# Mutating a minibinder against a Leptospira DUF7738 protein

The binder covers a patch of strands and neighbouring loops on a DUF7738 domain-containing protein from Leptospira, a surface that mixes hydrophobic, polar and charged side chains.

Target sequence: MKSILLSLCIFLLGANLFGKDVAKNKIQFLVEENFISLNDEPLQATLSEEYYVKVLGQYNLKENRPDGLYYTWDQLGIKVKEDPASKQINQISIYLTAGGTSTTKSPFKGKLTIMGKSLSSSASPSAWKNELICQQIFCAFKMDNQTVVTNLTSDQKKFQYVQITLP

Starting binder, 89 residues: MKDDYDDIILAIAEYFLKAIEENNYDEKELKQLLAVFFFQIDEMEEYYGKFSPKERKLFRKILSYKNRNPNGSVKSFAKFIKKLVKEYE

The predicted pose of the binder on its target:
Amino acid sequence: MKSILLSLCIFLLGANLFGKDVAKNKIQFLVEENFISLNDEPLQATLSEEYYVKVLGQYNLKENRPDGLYYTWDQLGIKVKEDPASKQINQISIYLTAGGTSTTKSPFKGKLTIMGKSLSSSASPSAWKNELICQQIFCAFKMDNQTVVTNLTSDQKKFQYVQITLP
Amino acid sequence: MKDDYDDIILAIAEYFLKAIEENNYDEKELKQLLAVFFFQIDEMEEYYGKFSPKERKLFRKILSYKNRNPNGSVKSFAKFIKKLVKEYE
């Protein structure tokens, strides 16, 4: 059957061409008092950048800074920091507002859940008032067992990015 | 000068000390404010290449204390910062 064989060849070629892309809206971070995960896999300060490349695809920027190596996925709104002593990733930044200094080109479009609440690029800081303690635009989430901080835009109407320090 | 980084670091330190001295926060909230303090200091890292020698010394003193005292109390850190602010005034 010529049409069946031709369809199979087209299908196999199509699968090869599209199989390497990471779906931007399918990335999920969950941050709870005793659990941090990426796509349902636990995150700890024992994972290398190779793990993040496997899950997120290739980073587009690598920066050697005095406090460590930074890897940025500009189109995903994600940046991670490698600790210089352990050579393992111990910090994740998730950008909710694009633009400004030291930001990603696109905001994060996946799912971020902190303390059981969804935190998106459209989230209002006023709706998180009871979960945050702030000094001006710099805030920490009120969590006992996690270190999660965020900064707000200068008008305080949006979250700029969220930074998670892995235990 | 707009890029006087030691003034910015000292202002961050003074905001932190003011919050501690106001005594309006419980122990858990004080630890969260300390995380906010270090978040602000860590944001200065990207400007490190522009720091003067004096500014680099101030910055490194703060980070060195943090690294030597990863589980140190908020009170002990506040005492260190208070001494450091006085030294640089």

The target's strands present I133, Q135, F138, V149, N151 and Y161, among others, while a loop carries K142, M143 and D144. The binder meets them mainly through helix 2. All structures and binding effects here are computed predictions, not laboratory measurements. Each mutant is made from the baseline, the best design so far, and compared with it.

## E to Q at position 43

What happens when this helix 2 glutamate becomes a neutral amide?

Prediction: The mutant is predicted to bind about as well, so the baseline stays. E43 hydrogen-bonds to target Y161. Q43 keeps that bond, adds another to target N151 and touches F138, yet the extra contacts bring no clear benefit.

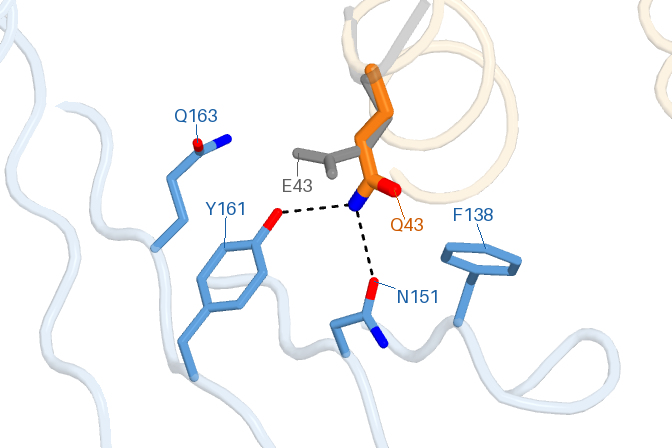
E to Q at position 43, with the old side chain gray, the new one orange, and target F138, N151, Y161 and Q163 blue. In every panel, a dashed line is a polar contact in that particular model; the text counts only contacts that most of the models share.

## Y to N at position 15

How does a small amide compare with an aromatic ring in helix 1?

Prediction: This mutant is predicted to bind better and becomes the baseline. Y15 only grazes target Q135 and Q136, and N15 grazes Q135, while binder L33 loses contact with target I133. These contacts do not explain the gain.

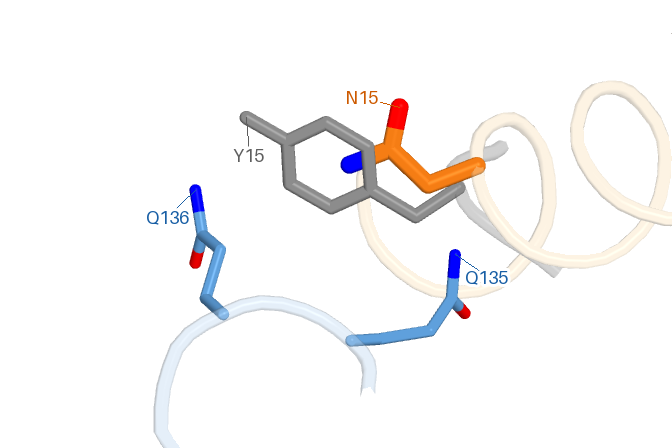
Y to N at position 15, with target Q135 and Q136.

## F to R at position 39

What follows when arginine replaces this helix 2 phenylalanine?

Prediction: Far worse binding is predicted, and F39 stays. Its ring lies against target F138, V149, T150, N151 and Y161, whereas the mutant cannot be placed reliably on the target. This patch probably accommodates a charge poorly.

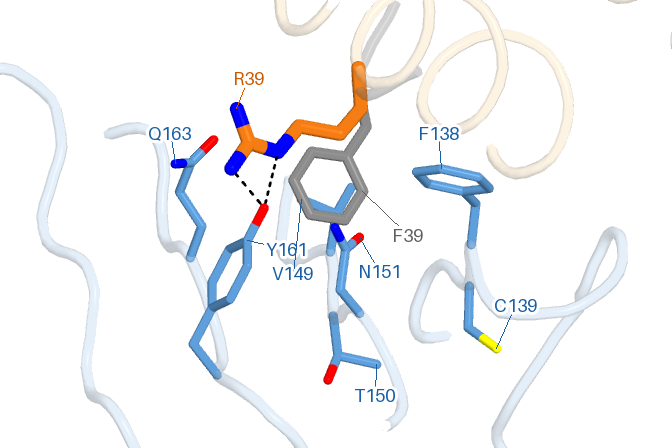
F to R at position 39, with target F138, C139, V149, T150, N151, Y161 and Q163.

## L to Y at position 33

How does tyrosine fare in place of this helix 2 leucine?

Prediction: The mutant is predicted to bind far worse and is dropped. L33 rests on target Q135. Y33 adds a hydrogen bond to it and reaches I133, but Q135 now meets binder Q40 instead of V36. The bulky ring may disturb the local fit.

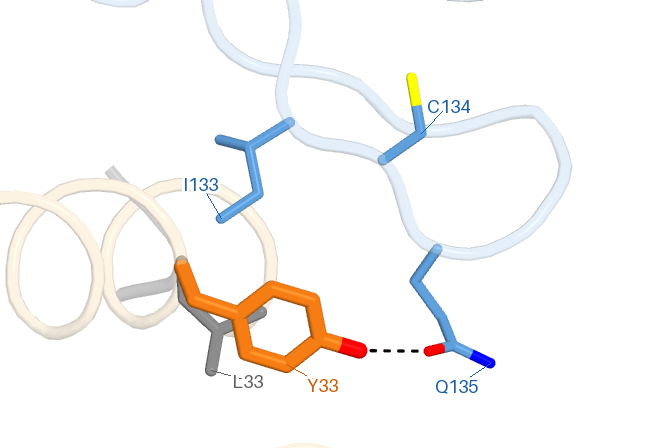
L to Y at position 33, with target I133, C134 and Q135.

## F to R at position 16

What is the effect of exchanging this helix 1 ring for a positive charge?

Prediction: Binding is expected to be far worse, so F16 remains. It only brushes target Q135, yet the mutant has no dependable bound arrangement. F16 may support the binder's own fold.

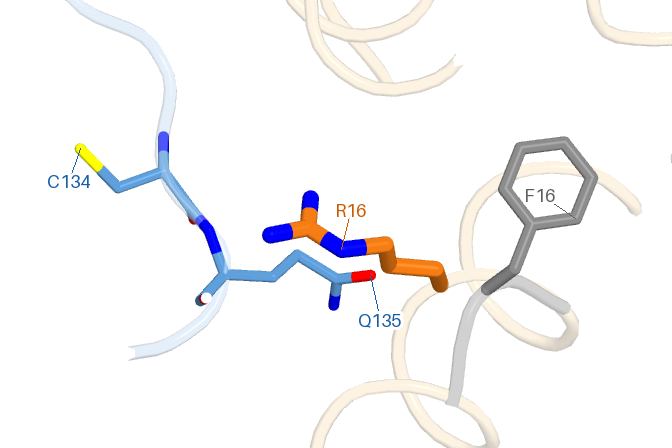
F to R at position 16, with the mutant overlaid on the earlier design's pose and target C134 and Q135 drawn.

## E to R at position 29

What does reversing this charge in helix 2 do?

Prediction: Predicted binding hardly changes, and the baseline stands. E29 forms a salt bridge with target K142. R29 instead lies against I133 and K142, bringing like charges together. The salt bridge appears dispensable.

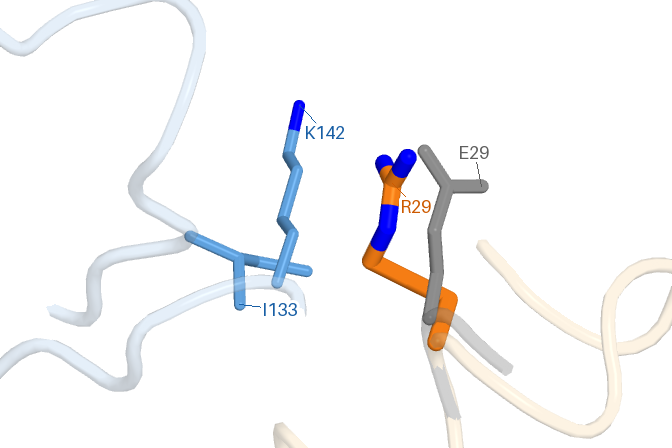
E to R at position 29, with target I133 and K142.

## F to Y at position 39

What comes of adding a hydroxyl to this helix 2 ring?

Prediction: The mutant is predicted to bind far worse and is set aside. F39's seat among target F138, V149, T150, N151 and Y161 gives way to an uncertain placement of the binder. As arginine also fares badly, the site seems intolerant of extra length or polarity.

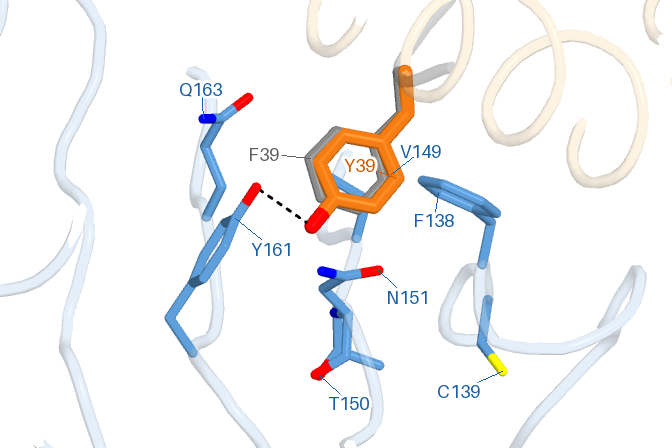
F to Y at position 39, with target F138, C139, V149, T150, N151, Y161 and Q163.

## E to K at position 46

How does a charge reversal farther along helix 2 turn out?

Prediction: Similar binding is expected, leaving the baseline as it is. E46 hydrogen-bonds to target S102, which K46 merely skims, so that bond probably contributes little.

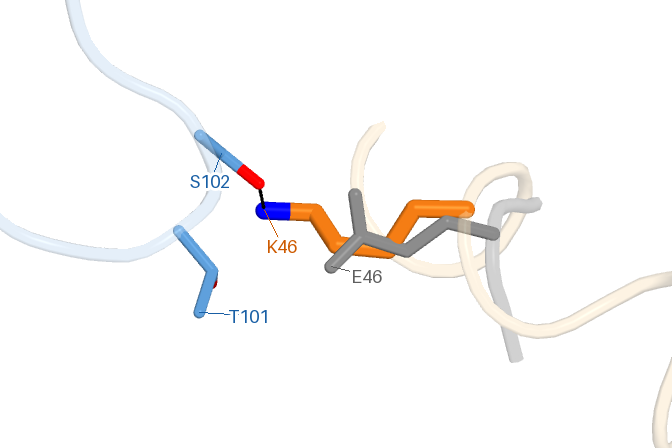
E to K at position 46, with target T101 and S102.

## Q to N at position 40

What happens when this helix 2 side chain is shortened by one carbon?

Prediction: The mutant is predicted to bind far worse, so Q40 is retained. Both amides touch target F138, and binder L33 and E43 gain packing against target I133 and Y161, respectively. Glutamine's reach may matter, but the contacts leave the loss unexplained.

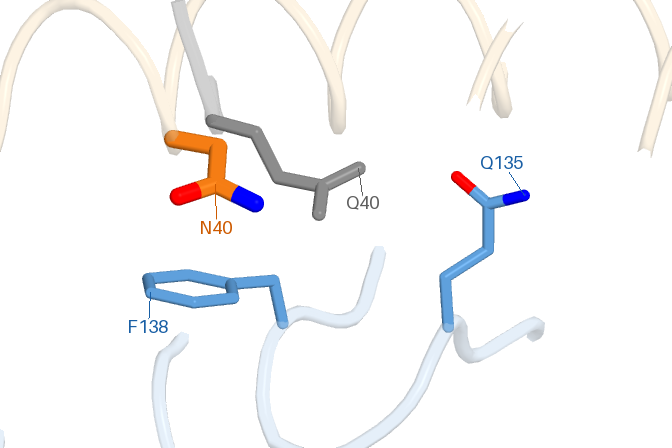
Q to N at position 40, with target Q135 and F138.

## E to M at position 29

How does a flexible, nonpolar side chain fare at this helix 2 site?

Prediction: Modelled binding is far worse, and E29 stays. M29 touches target K142 without the salt bridge. Since arginine also lacks that bridge and is tolerated, lost polarity is the likelier cause.

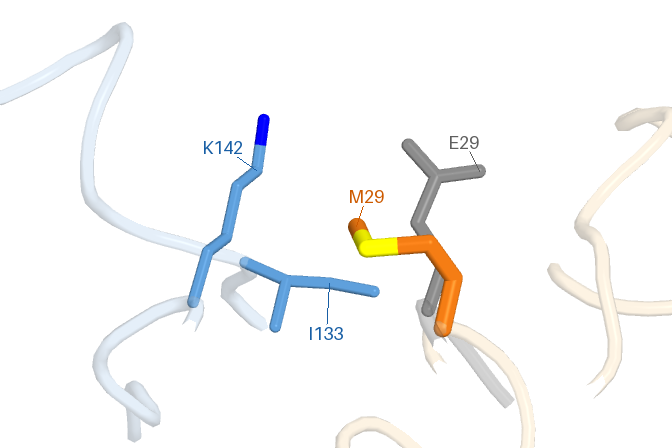
E to M at position 29, with target I133 and K142.

## Q to A at position 32

What results from trimming this helix 2 side chain to a methyl group?

Prediction: The mutant is predicted to bind better, and A32 joins N15 in the baseline. Alanine keeps glutamine's contacts with target I133 and K142 but loses its hydrogen bond to the M143 backbone. Binder K28 now rests against target K142 and M143, and binder N15 gains a backbone hydrogen bond with target Q135. The smaller residue may let its neighbours settle closer.

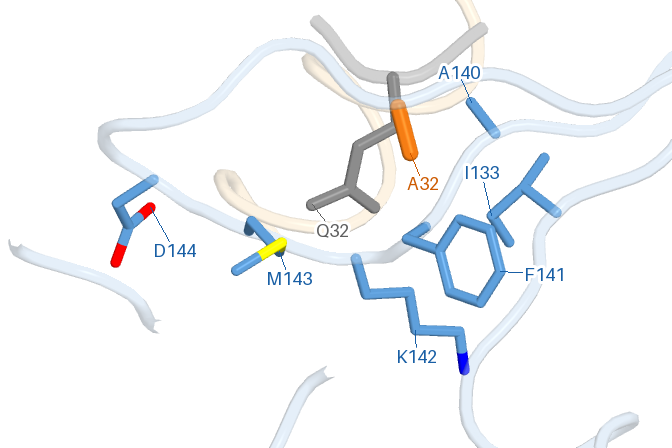
Q to A at position 32, with target I133, A140, F141, K142, M143 and D144.

## E to Q at position 43, alongside N15 and A32

How does this helix 2 mutation behave on the current baseline?

Prediction: Again, predicted binding is about level, and the mutation is not kept. Both E43 and Q43 lean on target F138, a contact that apparently needs no charge.

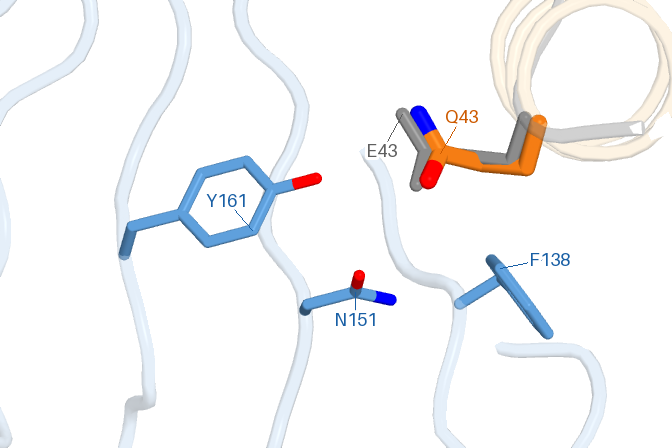
E to Q at position 43, with target F138, N151 and Y161.

## D to Q at position 42

What if this helix 2 aspartate becomes longer and neutral?

Prediction: The mutant is expected to bind much like the baseline, which stays. D42 has no stable target contact, while Q42 hydrogen-bonds to target Q163. Binder K31 loses a salt bridge with target D144, possibly offsetting the new bond.

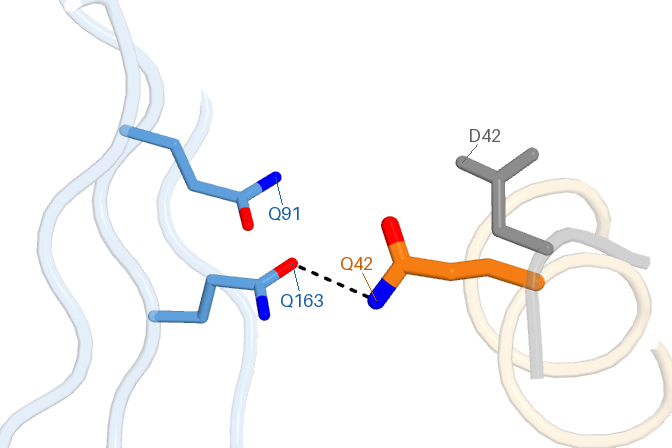
D to Q at position 42, with target Q91 and Q163.

## K to E at position 50

What does an acid do in place of this helix 2 lysine?

Prediction: No real change in binding is predicted, so K50 remains. Neither side chain steadily engages the target. Binder E45 gains contact with target D67, while binder N15 loses its bond to Q135 and binder E43 its contact with F138.

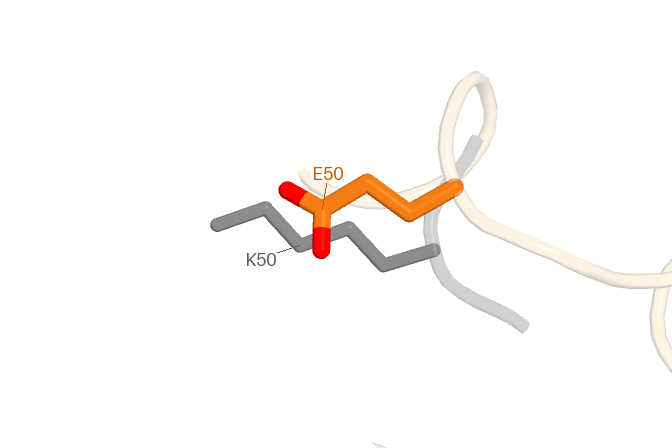
K to E at position 50, with the old binder overlaid on the new pose and no target residue near enough to draw.

## L to Y at position 63

How does the design respond to a tyrosine here in helix 3?

Prediction: It is predicted to bind about equally well, and the baseline holds. Neither residue makes lasting contact with the target. Binder K31 trades its salt bridge with target D144 for a hydrogen bond to that residue's backbone.

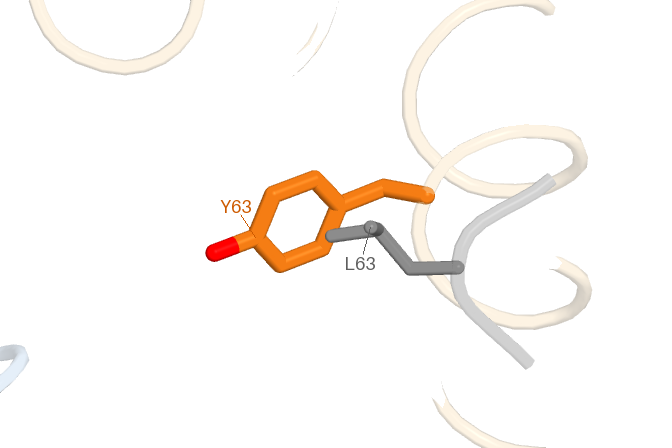
L to Y at position 63, with no target residue near enough to draw.

## E to W at position 29

What happens with a large aromatic residue at this helix 2 site?

Prediction: The mutant is predicted to bind far worse and is discarded. E29 touches target I133 and pairs with K142, whereas W29 keeps only I133. Binder K28 loses its contact with target M143 and its salt bridge with D144, and binder N15 loses its bond to Q135. As with methionine, a hydrophobic residue seems ill suited beside this charged loop.

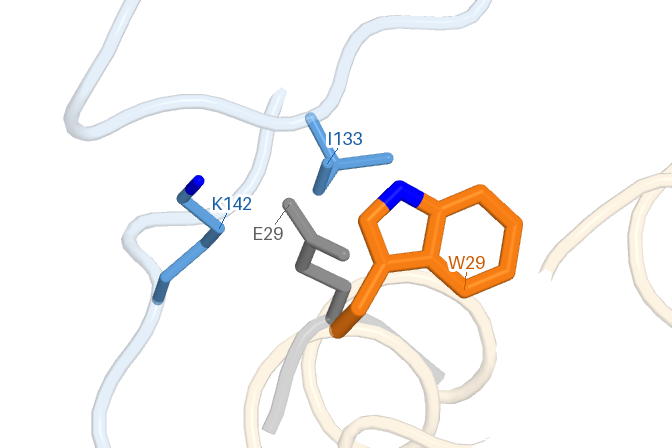
E to W at position 29, with target I133 and K142.

## E to P at position 46

What does proline do this far along helix 2?

Prediction: Expected binding is essentially unchanged, and E46 stays. On this baseline, neither residue holds a steady target contact. Proline often disrupts helices, but any distortion here seems to spare the interface.

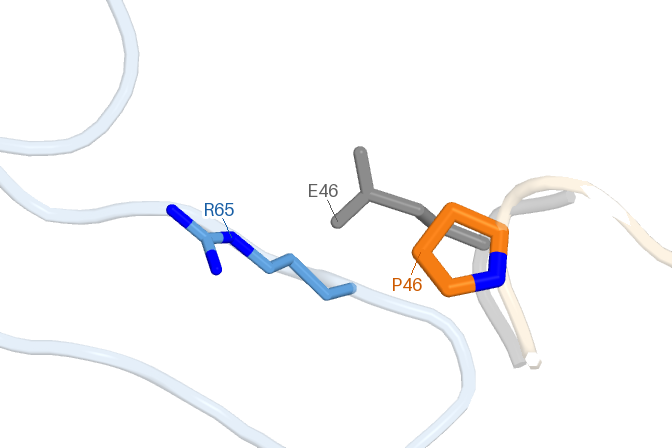
E to P at position 46, with target R65.

## What this target wants from a binder

The best design carries Y to N at position 15 and Q to A at position 32. It is predicted to bind far better than the start, with a confidently modelled interface.

Final binder: MKDDYDDIILAIAENFLKAIEENNYDEKELKALLAVFFFQIDEMEEYYGKFSPKERKLFRKILSYKNRNPNGSVKSFAKFIKKLVKEYE

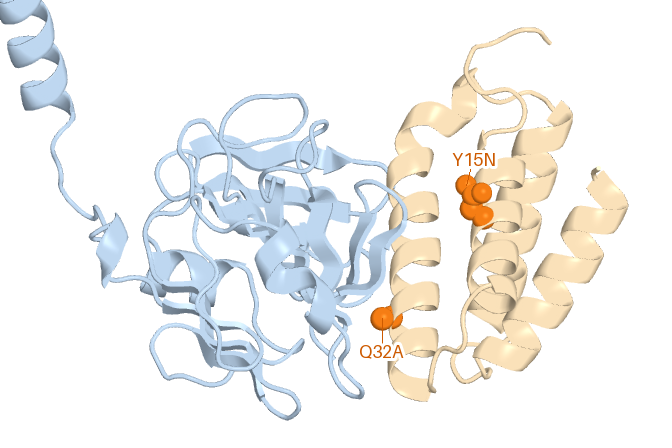
The final complex, with the target pale blue, the binder pale orange, and the side chains that differ from the start as orange spheres.

The predictions favor a largely hydrophobic helix face against the target's strands: binder L33 on I133 and Q135, binder V36 (never mutated) on Q135, F138, C139 and A140, and binder F39 among F138, V149, T150, N151 and Y161. Beside these, binder Q40 rests on target F138, and F16 may brace the binder's fold.

At the target's loop, they favor a small alanine at binder position 32 and a charged residue, glutamate or arginine, at 29. Binder K28 and K31, also untested, form salt bridges with target D144. Asparagine is preferred to tyrosine at binder position 15, while the mutations tried at 42, 43, 46, 50 and 63 make little difference.

The predictions argue against longer or more polar residues at binder position 39, tyrosine at 33, a shorter amide at 40, arginine at 16 and hydrophobic residues at 29. Overall, fit appears to matter more here than added hydrogen bonds.